# Substitutions in a minibinder against flagellar protein FliT

The target is flagellar protein FliT from an unclassified Rheinheimera.

Target sequence: MLADQQQLQQQICQFEALLAAEQYDEACKACVEIQQHLMLFQRQGNTADVADDIRALKSFFDVKIEELKKKLHQIQITVASLDQFRSNKVSEAYQKNIF

Starting binder sequence: GPEDYEELGEEIVEEVEEFIEELTEDEDISEEEFAELVEEAVDEAIEIMAEVLEEIEDPEEREFASIVFLNVKALLIILRIRAIDFNLRRRARR

Predicted complex (target, then binder):
Amino acid sequence: MLADQQQLQQQICQFEALLAAEQYDEACKACVEIQQHLMLFQRQGNTADVADDIRALKSFFDVKIEELKKKLHQIQITVASLDQFRSNKVSEAYQKNIF
Amino acid sequence: GPEDYEELGEEIVEEVEEFIEELTEDEDISEEEFAELVEEAVDEAIEIMAEVLEEIEDPEEREFASIVFLNVKALLIILRIRAIDFNLRRRARR
């Protein structure tokens, strides 16, 4: 139980560090390792003993998902701006400026 | 059981990764079209997990499945970010 909690905390810290470093391949692997830890909690057969750990993990992922959505939104804005600049936005702007 | 939800999540991630890989090889689609198709695949995957979650009757099983699916959702969003960034870098080198 204490060793399992320490391992989970280390996995969470590693995952956060990899996301902050934008090392997404390694972050995916770290995320899978956390999921494997969830399966160990389930195999223990008494979720009441690990309820606080499970709740903390759910809260952690809720926060990370929102952070990742914000990052994705910024990238989508960049993609849309780049396509606008490259494609026929000059043609649209030209028509508007004539009228 | 609980291993079923892990297996479903794993299968979903694999299918999305394969789809992204196929799209990355398609040189005829725009950067915006690429991002839209990846978004659609991930949104469909999330919908599947939500439907499965609604069918679970046991509260403890449902709670466990919801956490597994949150983990998968994080993975899918990371995959979207990685795919779009990779595609932007590939096209910048052209």
């Amino acid at each position: 139980m204490l060793a399992d909690q320490q391992q989970l905390q280390q996995q969470i810290c590693q995952f956060e560090a990899l996301l902050a470093a934008e090392q997404y391949d390694e972050a995916c692997k770290a995320c899978v390792e956390i999921q494997q830890h969830l399966m160990l909690f389930q195999r223990q057969g008494n979720t009441a003993d690990v309820a606080d750990d499970i709740r903390a993990l759910k809260s952690f992922f809720d926060v990370k998902i929102e952070e990742l959505k914000k990052k994705l939104h910024q990238i989508q804005i960049t993609v849309a701006s780049l396509d606008q600049f490259r494609s026929n936005k000059v043609s649209e702007a030209y028509q508007k400026n004539i009228f | 059981g609980p291993e079923d939800y892990e297996e479903l999540g794993e299968e979903i991630v694999e299918e999305v990764e394969e789809f992204i890989e196929e799209l990355t090889e398609d040189e005829d689609i725009s950067e915006e079209e690429f991002a839209e198709l990846v978004e659609e695949a991930v949104d469909e995957a999330i919908e599947i997990m939500a439907e499965v979650l609604e069918e679970i009757e046991d509260p403890e099983e449902r709670e466990f499945a919801s956490i597994v699916f949150l983990n998968v959702k994080a993975l899918l969003i990371i995959l979207r970010i990685r795919a779009i960034d990779f595609n932007l870098r590939r096209r910048a080198r052209r």

All structures and effects were computed rather than measured, with each effect judged by comparing how a structure prediction model rated the interfaces.

## R82P/L88A

The first variant combined R82P and L88A in the binder's third helix, and it ranked worse than the starting design. Binder R82 had rested against target Y24 and formed a salt bridge with target D25, while binder L88 had packed against target V79. The model could not place the variant reliably, so its contacts were unknown.

Proline carries no charge and lacks the backbone NH needed for a helical hydrogen bond, while alanine offers much less nonpolar surface than leucine. Either change could have done harm, and the pair did not reveal which. The starting design remained the current lead.

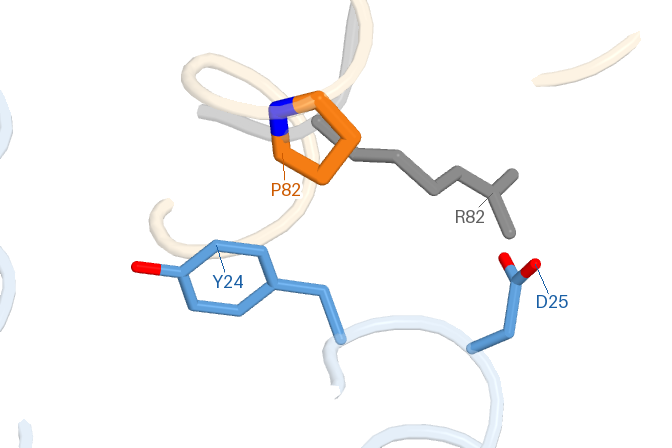
R82P beside target Y24 and D25, with the variant laid onto the earlier pose and the old side chain in gray, the new one in orange and target residues in blue. Dashes in these pictures mark polar contacts in a single prediction; the text goes by what most predictions agree on, which may be fewer bonds.

## V68L

With V68L, also in the third helix, the binder was more likely to bind, by the model. Valine had only grazed target Q35 and L38, whereas leucine packed against target Q35 and M39. Leucine reaches one carbon farther and is better suited to a helix, so it probably closed a gap at a largely nonpolar patch.

A salt bridge between binder E3 and target R43 disappeared, but any cost was evidently outweighed. V68L was carried forward, and this variant became the current lead.

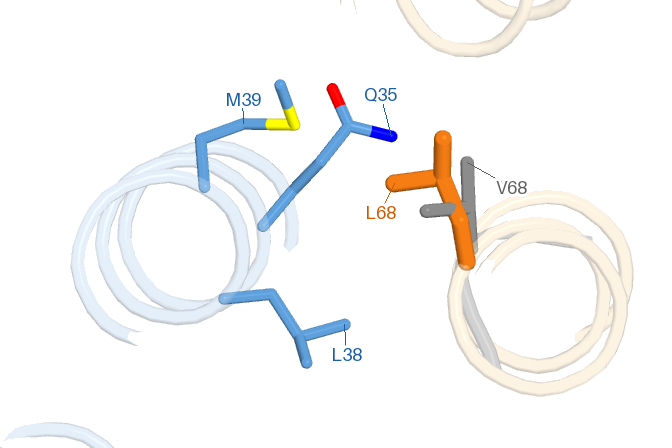
V68L with target Q35, L38 and M39.

## F64L

F64L was predicted to diminish binding sharply. One helical turn before position 68, binder F64 had lain against target L38, M39 and Q42, and without it the model found no convincing arrangement of the two chains.

Leucine preserves the hydrophobic character of phenylalanine but is smaller and has no flat face. The result suggested that this site depended on the size and shape of the phenyl ring as well as its hydrophobicity. F64 was retained.

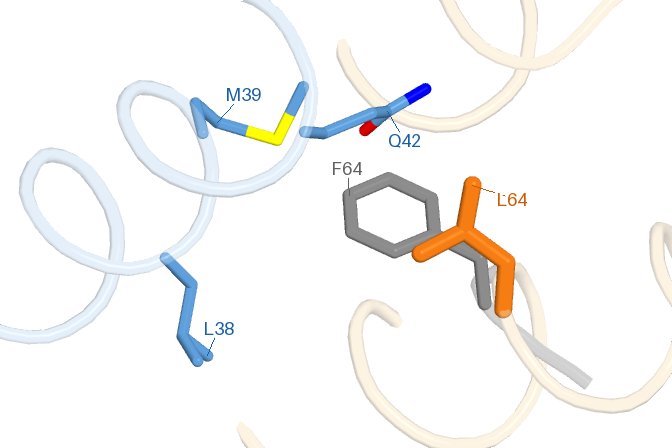
F64L with target L38, M39 and Q42.

## A74W

The A74W variant ranked far worse than the current lead. Binder A74, on the contact face of the third helix, had packed against target F61. The tryptophan variant yielded no dependable model of the complex.

When a side chain as short as alanine already touches the target, there may be little room beyond it. The large indole ring probably could not fit without pushing the helix away from its other partners, and the substitution was dropped.

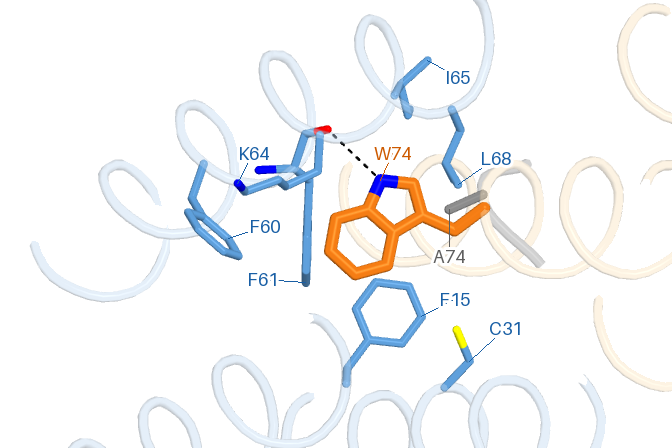
A74W amid target F15, C31, F60, F61, K64, I65 and L68.

## I67F

Substituting phenylalanine for binder I67 gave a variant that was far inferior by the score. Isoleucine had sat in the third helix against target L38, I54 and K58, a lysine whose hydrocarbon stem can serve as a packing surface. With I67F, the binder's position on the target became uncertain.

Both side chains are nonpolar, which pointed to shape as the difficulty. A rigid aromatic ring may have been too wide for the space among these target residues. The current lead was unchanged.

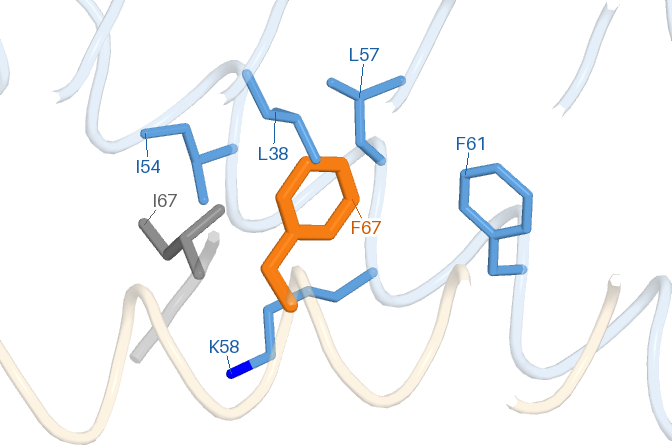
I67F with target L38, I54, L57, K58 and F61.

## I67L/L68E

The double substitution I67L/L68E underperformed badly in silico. In the current lead, binder I67 had contacted target L38, I54 and K58, and binder L68 had contacted target Q35 and M39. No trustworthy structure emerged to show what replaced these contacts.

The first substitution moved a branch point without changing size or polarity. The second put a negative charge against a nonpolar patch, where stripping water from a carboxylate would be costly. Chemistry made L68E the likelier cause, but this variant alone could not separate the two, and it was set aside.

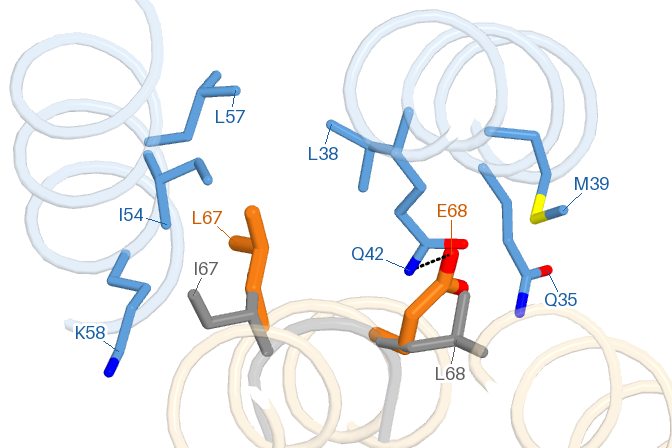
I67L/L68E with target Q35, L38, M39, Q42, I54, L57 and K58.

## I81H

I81H left the binder much less likely to bind, by the model. Farther along the third helix, binder I81 had nestled among target Y24, L68, K71, L72 and I75. The histidine variant could not be positioned with confidence.

An aromatic ring, aliphatic side chains and a lysine stem make a good setting for isoleucine. Histidine is flat and polar, and its ring nitrogens need hydrogen-bond partners that such a pocket probably could not supply. Isoleucine stayed.

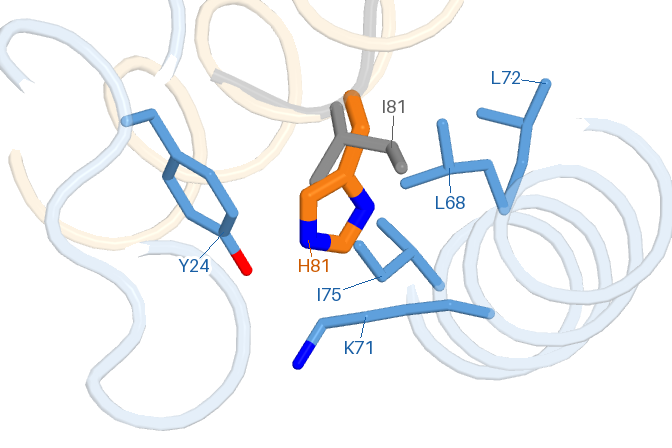
I81H among target Y24, L68, K71, L72 and I75, with the variant laid onto the earlier pose.

## A74F

Phenylalanine at binder position 74, in the A74F variant, also ranked far worse than the current lead. The modest contact between alanine and target F61 again gave way to a complex that could not be modelled reliably.

Phenylalanine is smaller than tryptophan and has no polar atom in its ring, yet the outcome was similar. Together the two variants suggested that bulk was the obstacle, even with an aromatic target residue nearby as a possible partner. A74 was kept.

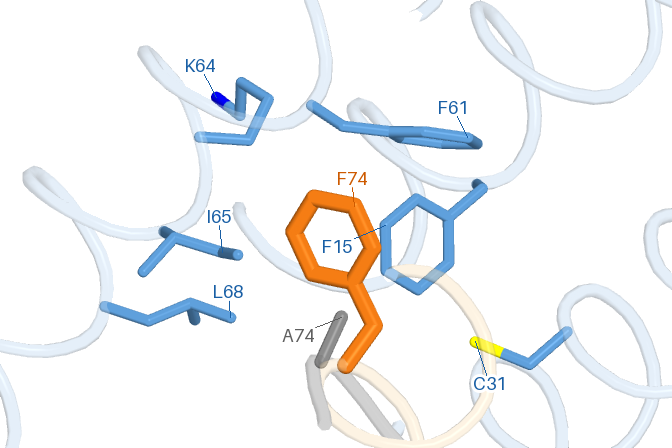
A74F amid target F15, C31, F61, K64, I65 and L68.

## L68Q

The L68Q variant was inferior to the current lead by the score. Binder L68 had packed against both Q35 and M39 of the target, but glutamine kept only the contact with M39.

Glutamine has enough reach, but it ends in a polar amide. Taken with the earlier valine, this implied that the position called for both length and a nonpolar tip, and leucine was retained.

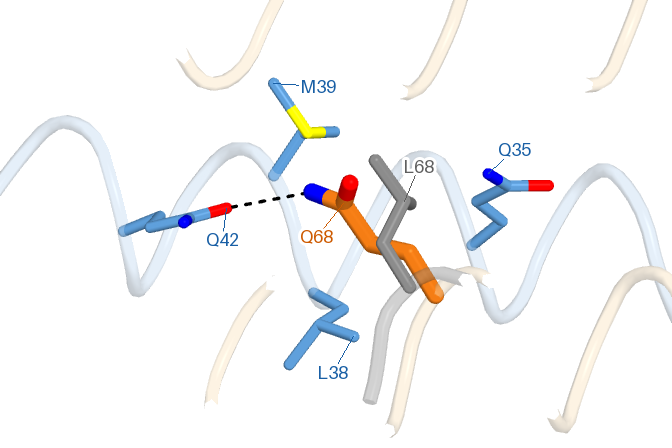
L68Q with target Q35, L38, M39 and Q42.

## R91W

R91W, near the binder's C terminus, was predicted to diminish binding greatly. In the current lead, binder R91 had only brushed target R86, and with tryptophan the model settled on no reliable placement.

Removing a positive charge near another arginine might have seemed harmless or even helpful. The sparse contacts did not explain the outcome, and the substitution was not adopted.

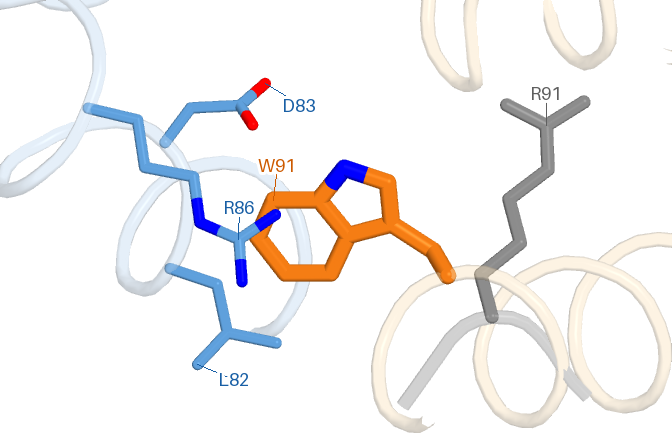
R91W near target L82, D83 and R86.

## E10W

The E10W variant ranked about level with the current lead. Binder E10, in the first helix, had made no consistent contact with the target, whereas tryptophan packed against target V32 and Q35. Elsewhere, binder E3 gained contact with target M39, binder L68 with target L38, and binder L70 with target I65.

This site at the rim evidently had room for a large ring, but the added contacts brought no predicted advantage. A more extensive interface was not necessarily a better one, and E10W was not carried forward.

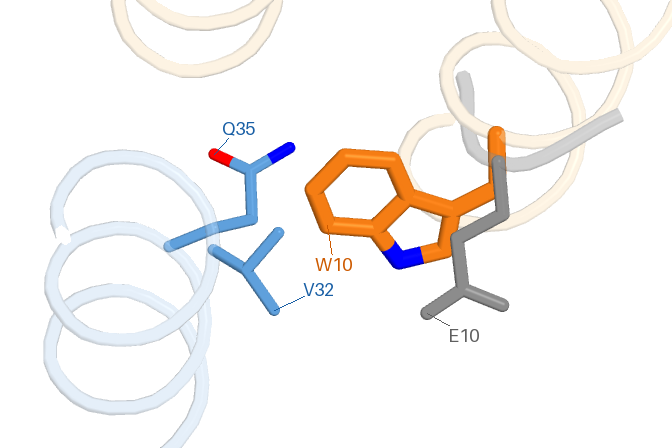
E10W with target V32 and Q35.

## I67L

On its own, I67L far outperformed the current lead in silico. Leucine kept the contacts that isoleucine had made with target L38, I54 and K58, and it also reached target L57 and F61. Binder E63, a turn away, gained packing against target I54 and K58.

Isoleucine branches next to the backbone, while leucine branches one carbon farther out. That shift probably carried its methyl groups deeper into the pocket without the width of phenylalanine. The result also implicated L68E in the poor showing of I67L/L68E, where it had masked a favorable substitution. The variant containing V68L and I67L became the current lead.

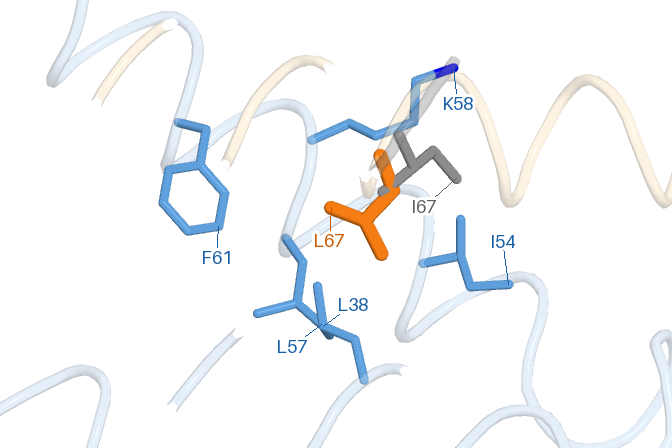
I67L with target L38, I54, L57, K58 and F61.

## E6D/R80A

The pair E6D/R80A was predicted to boost binding. Both side chains became shorter yet kept their partners: binder D6, in the first helix, still packed against target M39, and binder A80, in the third, against target L72. In addition, binder L68 gained contact with target L38, and binder L70 with target F61 and I65.

Trimming long, flexible side chains may have let the third helix settle more closely. However, similar gains had accompanied E10W without benefit, so the contacts were an incomplete explanation, and neither substitution could be credited alone. Both were carried into the current lead.

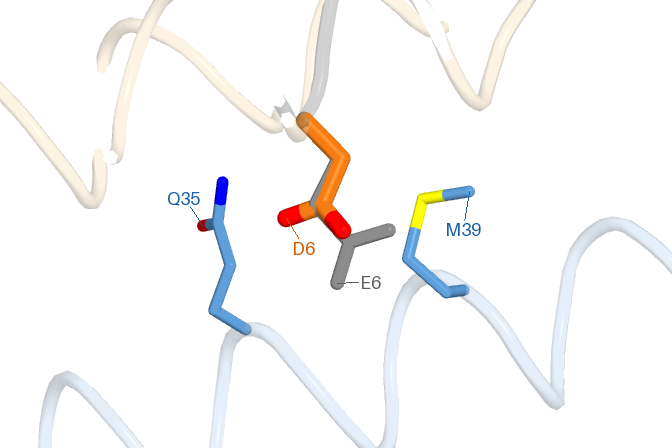
E6D with target Q35 and M39.

## E63V

With E63V, the design ranked worse. Binder E63, in the third helix, had packed against target I54 and K58 and formed a salt bridge with that lysine. Valine made only a glancing contact with I54. Binder L67 also lost its contact with target I54, as did binder E3 with target M39.

Glutamate appeared to serve two purposes, packing with its stem and pairing charges with its tip. The short, neutral valine could do neither well, and E63 was retained.

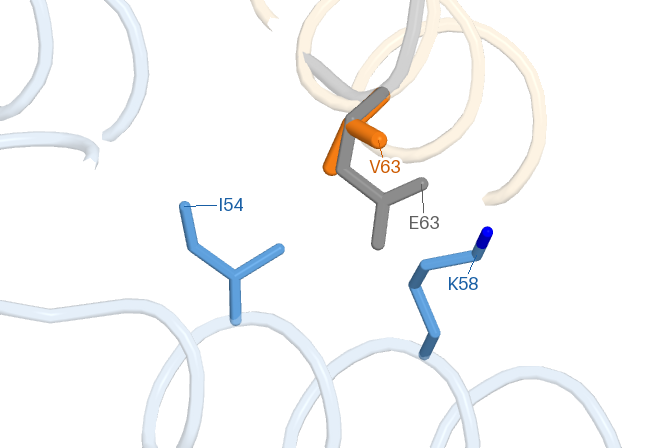
E63V with target I54 and K58.

## E32L/E60V

E32L/E60V made no appreciable difference to predicted binding. Binder E32, in the second helix, had packed against target A80 and made a backbone hydrogen bond with target D83, while sitting close to that residue's like charge. Leucine packed against target V79 instead, and binder E31 no longer lay near D83. In the third helix, V60 replaced the hydrogen bond from E60 to target T47 with simple packing.

Relief of charge repulsion may have offset the lost hydrogen bonds, or these peripheral sites may have mattered little. The current lead stayed as it was.

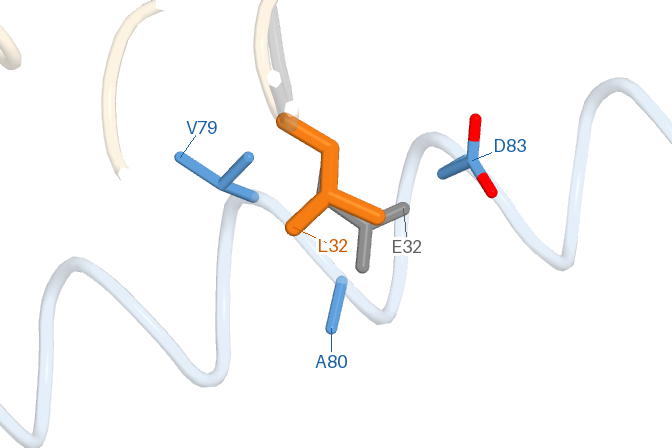
E32L with target V79, A80 and D83.

## L70Y

L70Y produced a variant that was far inferior by the score. Binder L70 had packed against target K58, F61 and I65 from the third helix. Tyrosine kept all of these and added packing and a hydrogen bond to target D62, while binder K73 no longer sat close to the like charge of target K69.

These changes looked favorable and did not account for the result. The larger ring may have fitted with strain, or the hydrogen bond may not have repaid the cost of displacing water. Leucine remained in place.

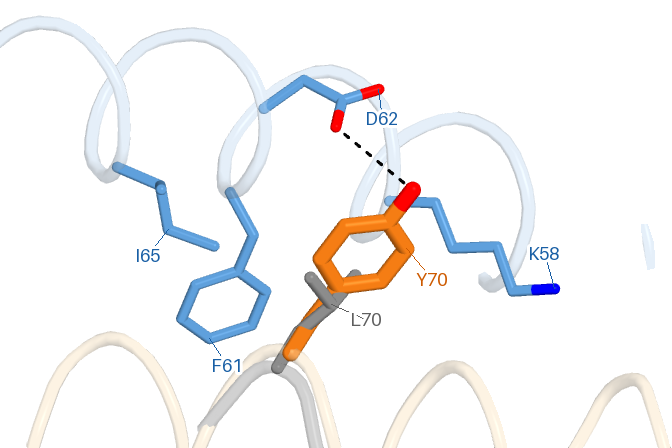
L70Y with target K58, F61, D62 and I65.

## P2E/F64Y

The P2E/F64Y variant was less likely to bind than the current lead, by the model. Binder P2, at the start of the first helix, had touched target Q42, and binder F64 had covered target L38, M39 and Q42. The variant adopted a different orientation, in which neither E2 nor Y64 made consistent contact with the target.

A tyrosine hydroxyl may have been poorly accommodated at the nonpolar patch, in keeping with the sensitivity seen for F64L. P2E could also have contributed, however, and neither substitution was kept.

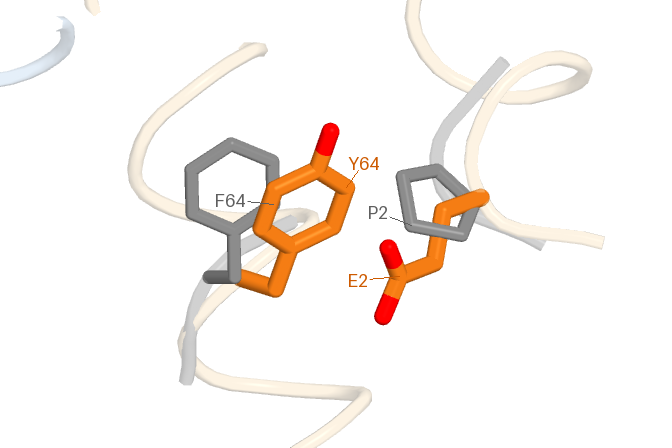
P2E/F64Y with the old binder laid onto the new pose, where no target residue is close enough to be drawn.

## K73W

K73W underperformed the current lead by a wide margin in silico. Binder K73, in the third helix, had packed against target I65 despite lying near the positive charge of target K69. Tryptophan scarcely reached I65, and the binder shifted on the target. Binder S66 lost its hydrogen bond to target K58, binder E3 its contact with target M39, and binder L88 its contact with target V79.

Losses so far apart suggested that the bulky ring had disturbed the seating of the whole binder, outweighing any relief of repulsion. The substitution was rejected.

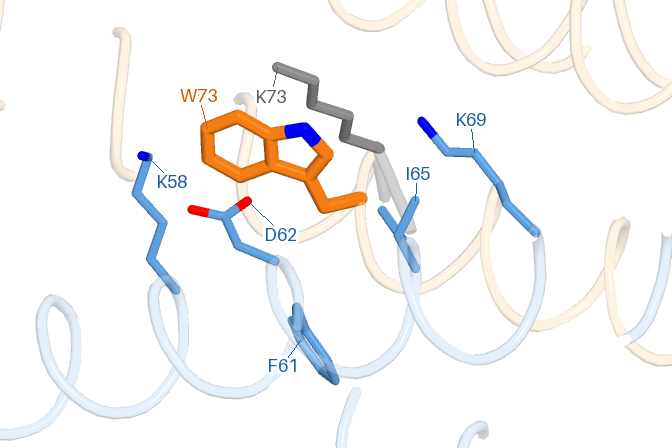
K73W with target K58, F61, D62, I65 and K69.

## The final design

The best design carried E6D/I67L/V68L/R80A. It ranked far better than the starting design, and its interface was predicted with confidence.

Final binder sequence: GPEDYDELGEEIVEEVEEFIEELTEDEDISEEEFAELVEEAVDEAIEIMAEVLEEIEDPEEREFASLLFLNVKALLIILAIRAIDFNLRRRARR

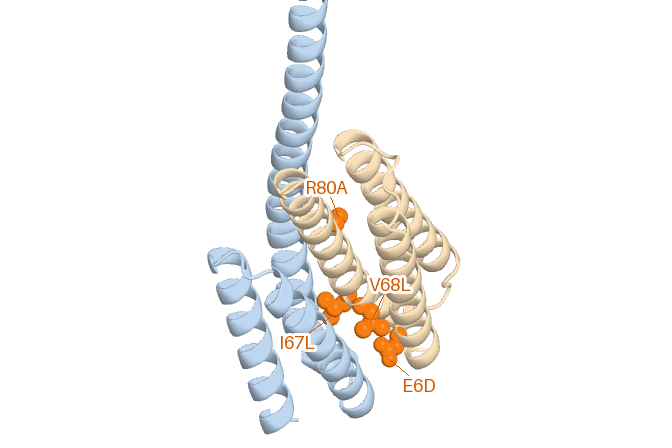
The final complex, with the target in pale blue, the binder in pale orange and the side chains that differ from the start as orange spheres.

## What the predictions favored against FliT

The predictions favored a long third helix with closely fitted nonpolar side chains. At binder position 64, phenylalanine suited target L38, M39 and Q42. Leucine was preferred at 67, in the pocket extending to target L57 and F61, at 68 against target L38 and M39, and at 70 against target K58, F61 and I65. Position 74 favored alanine over large rings, and position 81 favored isoleucine over histidine in the pocket around target Y24 and L72. Binder N71, L75, I77 and I78 also lay along this face but were never varied.

At the edges, the model preferred glutamate at binder position 63, paired with target K58, and accepted the shorter D6 and A80 as a combination. Binder R82 and L88, against target D25 and V79, were better left in place than replaced together by proline and alanine.

The predictions argued against polar or charged groups at binder positions 68 and 81, and against aromatic rings at 67, 70, 73, 74 and 91. Added hydrophobic contact at peripheral positions 10, 32 and 60 brought no clear gain. The largest predicted improvement came from keeping a side chain's size and changing its shape to suit the pocket.